The target is the Retrotransposon gag domain-containing protein from Chromera velia CCMP2878, or possibly one domain of it.

Target sequence: MKYGNKTVQKYTDDFIEKTMQIEDITEANLLHDYLRGLPTDIRLAVKRWGVTGLEAVMTVADEEDQLIRGKRTNGDGHVA

Starting antibody Fv, with VH and VL each numbered sequentially: VH: QVQLVQSGAEVKKPGSSVKVSCKASGYTFTPSMINWVRQAPGQGLEWMGRILLNYGVTDYNGKFKGRVTITADKSTSTAYMELSSLRSEDTAVYYCARTDEEIFVIVYWGQGTLVTVSS VL: DIVMTQTPLSLPVTPGEPASISCRSSKSLLDDDGDTYLYWYLQKPGQSPQLLIYQASNRASGVPDRFSGSGSGTDFTLKISRVEAEDVGVYYCAQGLDGKPTFGGGTKVEIK

A model of the two together, with the target as the first chain:
């Protein structure tokens, strides 16, 4: 599954939907597949931070995409 | 120059908690990743966990599950590691260590904090 | 956990002679981008660890060229072409592939 004209959030939702149907897949394989479908700049940002665990990776990927697109919620109070 | 200065040595009784501080200077505290690594006397290095300051994401070594809490205070450029329910085998030097953002490897280490757990 | 195995445990050396330390990982440290998550640290007596080598073969800033790293996959080597007195200490290999860093057991280098 590839990032195309969709947001990372939409990619993530599609990824979860399609992979929920797969029996006997490991989290390591899910994580590998998820990362390979991200845009390269987002994937490398996630890799650079060294984040592990599929949910944490999805969180960071979504926030990096929002940052690039200039989208932020009013509830995000953390600023570097 | 990047510096990480840790709080002083502590002597603790079994069952208590310890909170070690790590104050950063000579760089922007964020964005950064602060790791905690310990070394028991005469032993090797053991990673305990880390905090990614931009996102508030923490990750812990499952060996310490439920006993380690890593936090940070951006206003004072200080990271903290708290270890609860101390045991004698928790006697060690505790290091904070920062990942270099150009090569993405732990490079900058604090001076270490000796925590002695004894009856 | 990725297990990192170092040999030898202790390495007495004669100043001016070469030294070699081996590190083996229980899993390949090479990722799909061609990055190898293998690092070497030196902990001199009474000091914090210091980075020597990152990504198996790159010397960290300020590290003398007598230190070199090599290897791929699961087998890695740190070489010191001519050991000096200041090189004594405990050498650790480390990996960072799975987001949970693990360290080898260390190799104590000392002058004999």
């Amino acid at each position: 599954m590839k990032y195309g004209n969709k947001t990372v959030q939409k990619y993530t939702d599609d990824f979860i939907e399609k992979t929920m149907q797969i029996e006997d897949i490991t989290e390591a394989n899910l994580l590998h597949d998820y990362l390979r479908g991200l845009p390269t700049d987002i994937r490398l940002a996630v890799k650079r931070w060294g984040v592990t665990g599929l949910e944490a990776v999805m969180t960071v990927a979504d926030e990096e995409d929002q940052l690039i697109r200039g989208k932020r919620t009013n509830g995000d109070g953390h600023v570097a | 120059q990047v510096q990480l200065v840790q709080s002083g040595a502590e002597v603790k009784k079994p069952g208590s908690s310890v909170k070690v501080s790590c104050k950063a200077s000579g760089y922007t505290f964020t964005p950064s990743m602060i790791n905690w690594v310990r070394q028991a006397p005469g032993q090797g290095l053991e990673w305990m966990g880390r905090i990614l300051l931009n996102y508030g994401v923490t990750d812990y070594n499952g060996k310490f599950k439920g006993r380690v809490t890593i936090t940070a205070d951006k206003s004072t450029s200080t990271a903290y590691m708290e270890l609860s329910s101390l045991r004698s085998e928790d006697t060690a030097v505790y290091y904070c260590a920062r990942t270099d953002e150009e090569i993405f490897v732990i490079v900058y280490w604090g001076q270490g904090t000796l925590v002695t757990v004894s009856s | 956990d990725i297990v990192m195995t170092q040999t030898p445990l202790s390495l007495p050396v004669t100043p001016g002679e070469p030294a070699s330390i081996s590190c083996r990982s229980s899993k390949s440290l090479l990722d799909d981008d061609g990055d190898t998550y293998l690092y070497w640290y030196l902990q001199k007596p009474g000091q914090s660890p210091q980075l020597l080598i990152y990504q198996a073969s790159n010397r960290a800033s300020g590290v003398p060229d007598r230190f070199s790293g090599s290897g791929s996959g699961t087998d890695f080597t740190l070489k010191i072409s001519r050991v000096e007195a200041e090189d004594v200490g405990v050498y650790y290999c480390a990996q960072g592939l799975d987001g949970k860093p693990t360290f080898g057991g260390g190799t104590k280098v000392e002058i004999k």

Every structure and every change in binding you will meet here is a prediction, and none is a measurement.

## Mutant 1: VH Y55W/VL D32N

We begin with two swaps, VH Y55W in CDR-H2 and VL D32N in CDR-L1, and the mutant ranks lower than the starting design. One enlarges an aromatic ring and the other removes a negative charge. The model cannot place either antibody reliably on the target, so we have no contacts to compare and cannot divide the blame. The start remains our baseline, the design to beat.

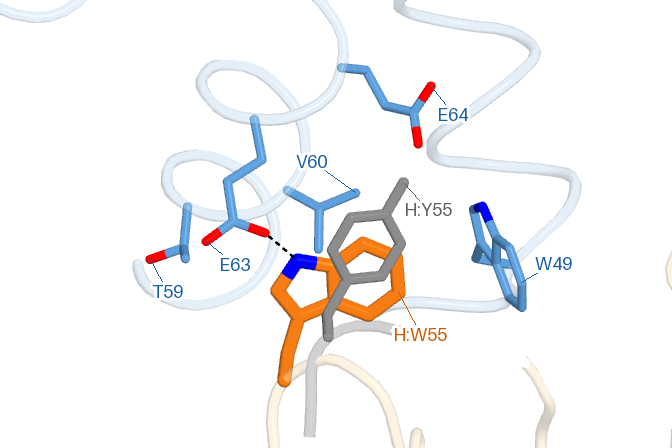
VH Y55W beside target W49, T59, V60, E63 and E64, with the old side chain gray, the new one orange and target residues blue. The close-ups each come from a single predicted structure, whose polar contacts are dashed; the discussion ignores those that don't recur across predictions.

## Mutant 2: VH Y55F

Now take VH Y55F alone, which ranks about level with the baseline. Dropping the hydroxyl leaves a wholly nonpolar ring, and this time a defined pose emerges, with F55 against target W49, V60 and E63. That suggests a surface where a ring can rest, but it brings no clear gain, and we keep the baseline.

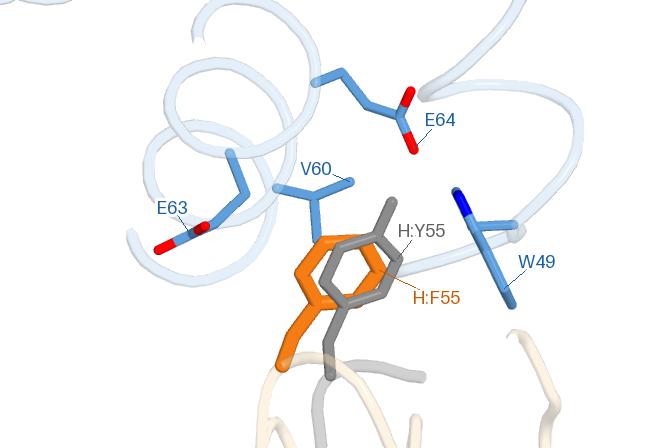
VH Y55F with target W49, V60, E63 and E64.

## Mutant 3: VH V57E/VL D98K

Pairing VH V57E in CDR-H2 with VL D98K in CDR-L3 gives a design that is less likely to bind, by the model. A small hydrophobic residue becomes an acid, and an acid becomes a base. With the docking uncertain before and after, we cannot tell which new charge is unwelcome. Neither is kept.

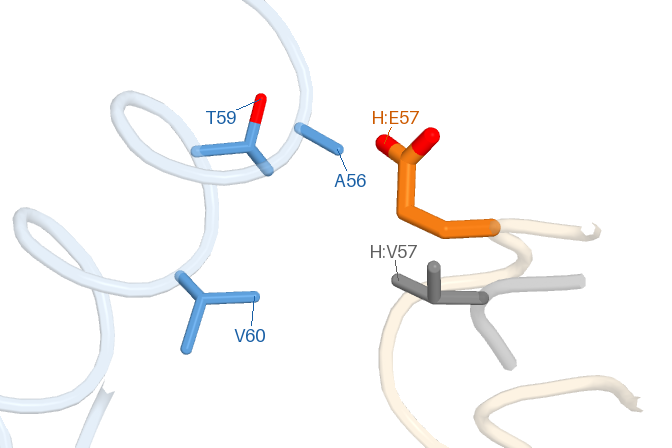
VH V57E with target A56, T59 and V60.

## Mutant 4: VH T30I/VL D31E

Next come VH T30I in CDR-H1 and VL D31E in CDR-L1, a combination the calculation disfavors. Isoleucine gives up threonine's hydroxyl, while glutamate holds aspartate's charge farther out. Either could matter, but there is no dependable pose to tell us, so we set both aside.

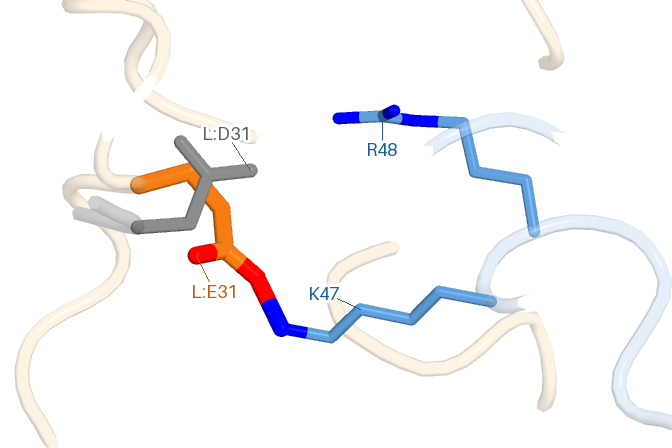
VL D31E near target K47 and R48, with the old binder laid onto the new pose.

## Mutant 5: VH P31V

With VH P31V in CDR-H1, predicted affinity hardly moves. Valine lifts proline's restraint on the backbone but adds little reach. The antibody still finds no convincing position on the target, and the baseline stands.

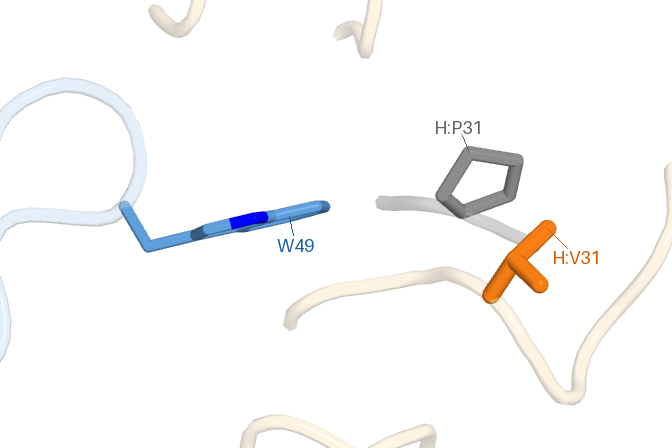
VH P31V with target W49.

## Mutant 6: VH L52T

VH L52T, in CDR-H2, is expected to make a weaker binder. Threonine is shorter and more polar than leucine, so some hydrophobic packing may be lost. That is only a guess, since neither complex is modelled well enough to show contacts. Leucine stays.

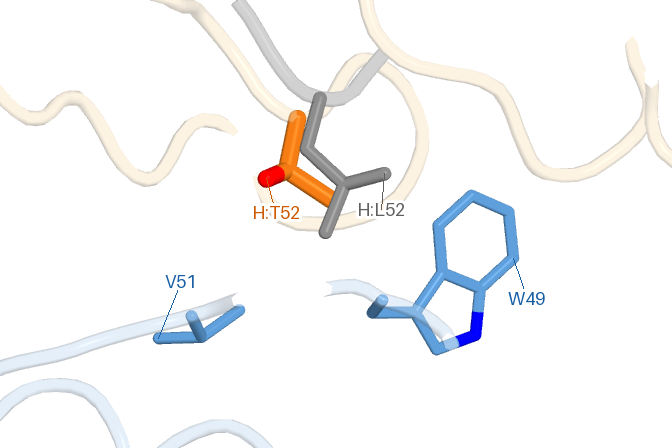
VH L52T with target W49 and V51.

## Mutant 7: VL D32N

Here is VL D32N by itself, and predicted affinity decreases. Asparagine has nearly aspartate's shape without its charge, so we can infer that the charge is useful, although the uncertain pose identifies no partner. This swap could account for the first mutant's decline, which leaves VH Y55W unjudged. We keep the aspartate.

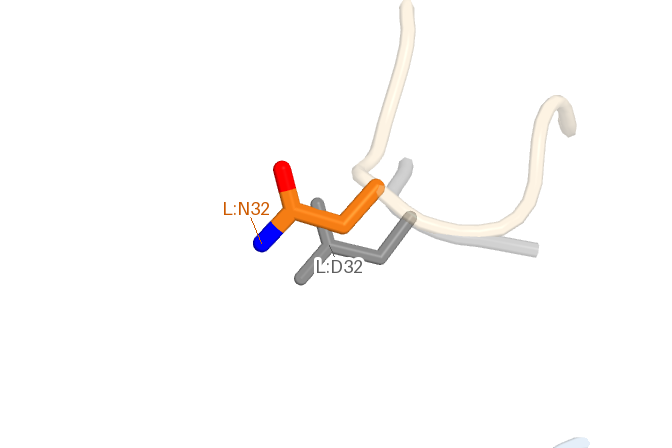
VL D32N, with the old binder laid onto the new pose and no target residue close enough to draw.

## Mutant 8: VH P31M

We return to CDR-H1 with VH P31M, and this mutant ranks higher. The proline version had no trustworthy pose, whereas methionine lies against target W49, E63 and E64. Its long, flexible side chain suits an indole ring and the carbon stretches of glutamates. Since valine made no difference here, reach probably matters more than simply removing proline. This becomes our baseline.

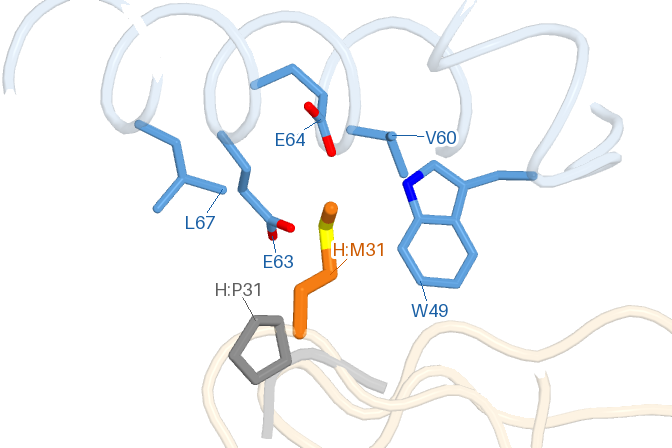
VH P31M with target W49, V60, E63, E64 and L67, the old binder laid onto the new pose.

## Mutant 9: VL G96S

On that background, VL G96S in CDR-L3 is favored by the calculation. Neither glycine nor serine keeps up a contact with the target, but nearby VL Y37 now rests against target K47. Serine restricts the backbone more than glycine, so it may steady the loop and help position its neighbors. The explanation is indirect, and we carry the swap forward.

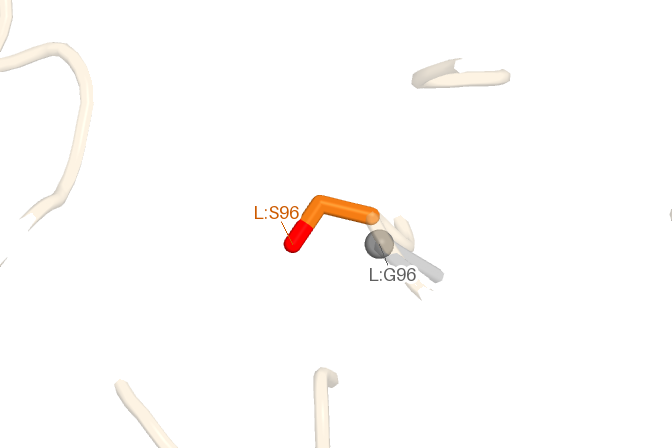
VL G96S, with no target residue close enough to draw.

## Mutant 10: VH Y55F/V57I

Now we add VH Y55F/V57I, both in CDR-H2, and predicted affinity increases. Like the tyrosine, F55 sits against target T59 and E63, though it gives up the hydrogen bond to E63. V57 touched target E55 and A56, while the larger I57 touches A56 and T59. Elsewhere, VH D59 loses a hydrogen bond to the backbone of target T52.

So the pair gains despite lost hydrogen bonds, perhaps because nonpolar side chains fit this helical surface better. Y55F alone was neutral, but on a different background, so we cannot credit either swap separately. Both join the baseline.

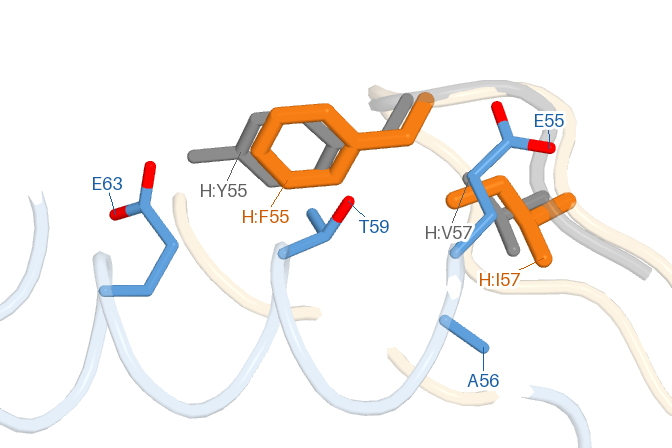
VH Y55F/V57I with target E55, A56, T59 and E63.

## Mutant 11: VH F104M

Moving to CDR-H3, we try VH F104M, and the result is expected to be a much weaker binder. Phenylalanine nestles against target A45, R48 and W49. Methionine keeps R48 and W49 but loses A45, and the antibody settles differently. VH M31 leaves target E63, VH T99 leaves target W49, and VH F55 trades target T59 for W49 and V60.

The likely lesson is that a flat, rigid ring anchors this arrangement in a way that a flexible hydrophobic chain cannot. Phenylalanine stays.

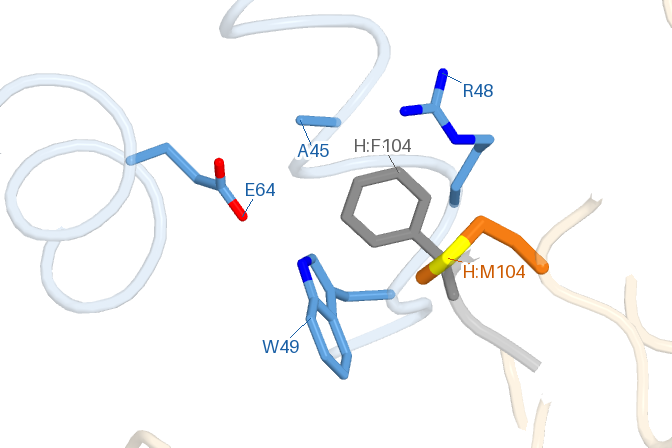
VH F104M with target A45, R48, W49 and E64.

## Mutant 12: VH S32L

VH S32L, in CDR-H1, makes the antibody more likely to bind, by the model. Neither residue has a lasting contact with the target. What appears instead is a hydrogen bond from VH T30 to target E63. Leucine may fill space within the antibody and adjust the loop, though the contacts do not establish that. We take this as the new baseline.

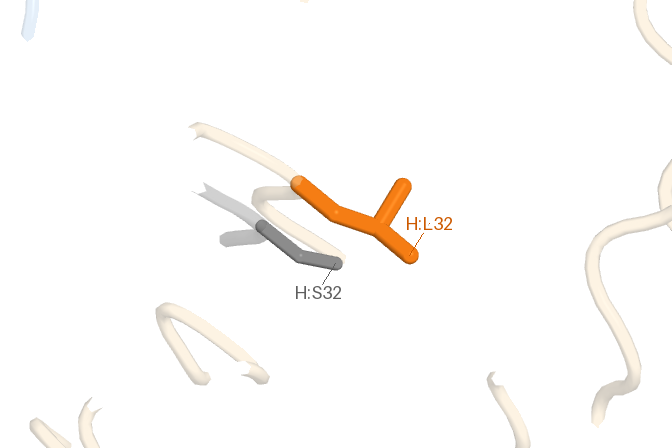
VH S32L, with no target residue near enough to show.

## Mutant 13: VH D59M/VL D33S

With VH D59M in CDR-H2 and VL D33S in CDR-L1, predicted affinity decreases sharply. VH D59 lay against target T52 and hydrogen-bonded to it, whereas methionine only grazes target G50 and T52. VL D33 formed salt bridges with target R36, R43 and K47 and leaned on R43 and L44. Serine manages just a hydrogen bond to K47, and neighboring VL D32 loses its salt bridge to target R36.

A neutral hydroxyl is plausibly a poor substitute for a carboxylate among these basic residues. But both sites lose interactions together, so we cannot apportion the damage. Both aspartates stay.

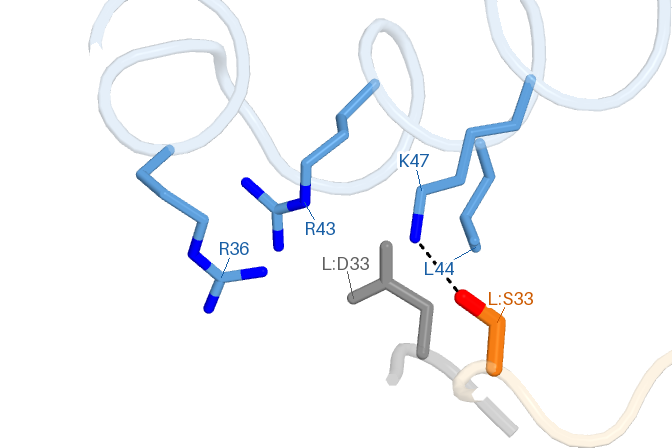
VL D33S with target R36, R43, L44 and K47.

## Mutant 14: VL K100Q

The calculation is essentially indifferent to VL K100Q in CDR-L3. This removes a positive charge, but neither lysine nor glutamine consistently reaches the target, which probably explains the small effect. The baseline is unchanged.

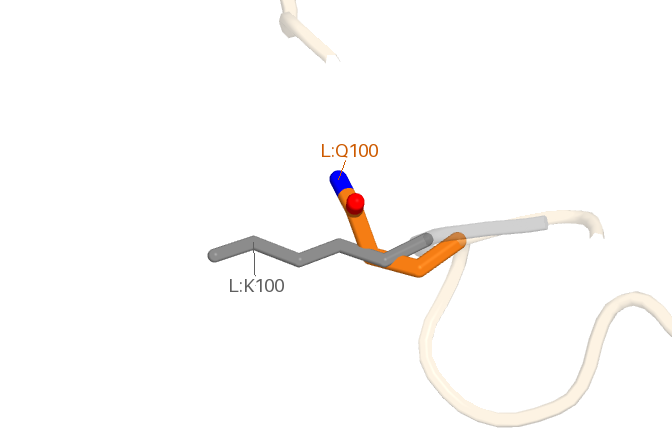
VL K100Q, with no target residue within drawing distance.

## Mutant 15: VH N54S

For VH N54S in CDR-H2, the ranking stays about where it was. Neither small polar residue holds on to the target. VH T30 loses its hydrogen bond to target E63 and gains contact with target L67, so that bond appears replaceable. We retain asparagine.

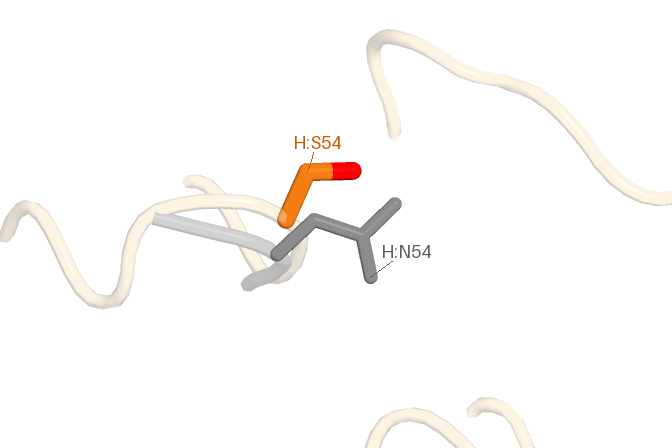
VH N54S, with no target residue close enough to draw.

## Mutant 16: VL P101I

VL P101I, in CDR-L3, is expected to bind about as well as the baseline. Neither side chain engages the target in a sustained way. VH D59 loses its hydrogen bond to target T52 without a clear penalty, suggesting that this bond alone is not decisive. Proline stays.

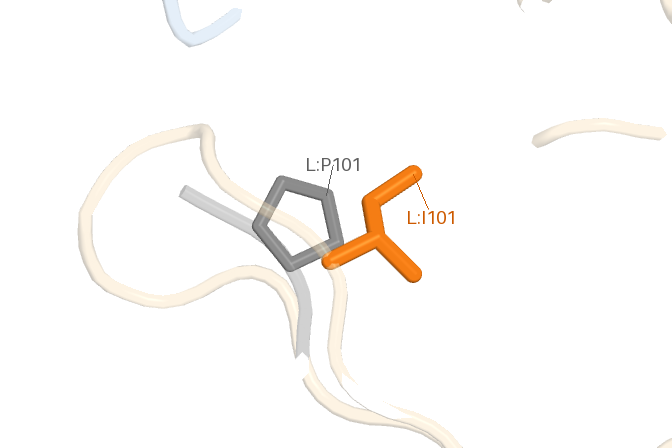
VL P101I, with no target residue near enough to show.

## What this target wants

The best design overall is mutant 12, carrying VH P31M/S32L/Y55F/V57I and VL G96S. It ranks far higher than the start, although the model is only moderately confident of its interface.

Final sequence: VH: QVQLVQSGAEVKKPGSSVKVSCKASGYTFTMLMINWVRQAPGQGLEWMGRILLNFGITDYNGKFKGRVTITADKSTSTAYMELSSLRSEDTAVYYCARTDEEIFVIVYWGQGTLVTVSS VL: DIVMTQTPLSLPVTPGEPASISCRSSKSLLDDDGDTYLYWYLQKPGQSPQLLIYQASNRASGVPDRFSGSGSGTDFTLKISRVEAEDVGVYYCAQSLDGKPTFGGGTKVEIK

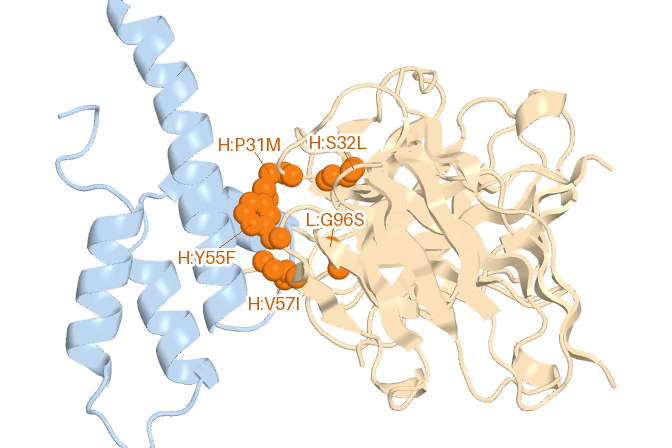
The whole final complex, with the target pale blue, the binder pale orange and side chains that differ from the start as orange spheres.

The predictions favor a largely nonpolar VH surface around target W49, which is met by VH M31, M33, T99, E101 and F104. VH 104 does best with its aromatic ring, which also covers target A45 and R48. VH 31 benefits from a long hydrophobic side chain, reaching target V60 and E63. Beside these, VH F55 and I57 are favored as a pair along target A56, T59 and E63.

On VL, the predictions favor an acidic CDR-L1 facing the target's basic patch. VL D31 pairs with target K47, VL D32 with R36 and K47, VL D33 with R36, R43 and K47, and VL D35 with R48. Hydrogen bonds complete the interface, from VH T30 to target E63, VH R50 to the backbone of target G50, and VH D59 to target T52, though the T30 and D59 bonds can each go at little predicted cost. Away from direct contact, VH L32 and VL S96 are preferred, perhaps for shaping their loops.

By these calculations, avoid trading the VH F104 ring for methionine, putting threonine at VH 52, neutralizing VL D32, or removing VH D59 and VL D33 together. What they favor is hydrophobic packing around the target's tryptophan and carboxylates facing its arginines and lysine.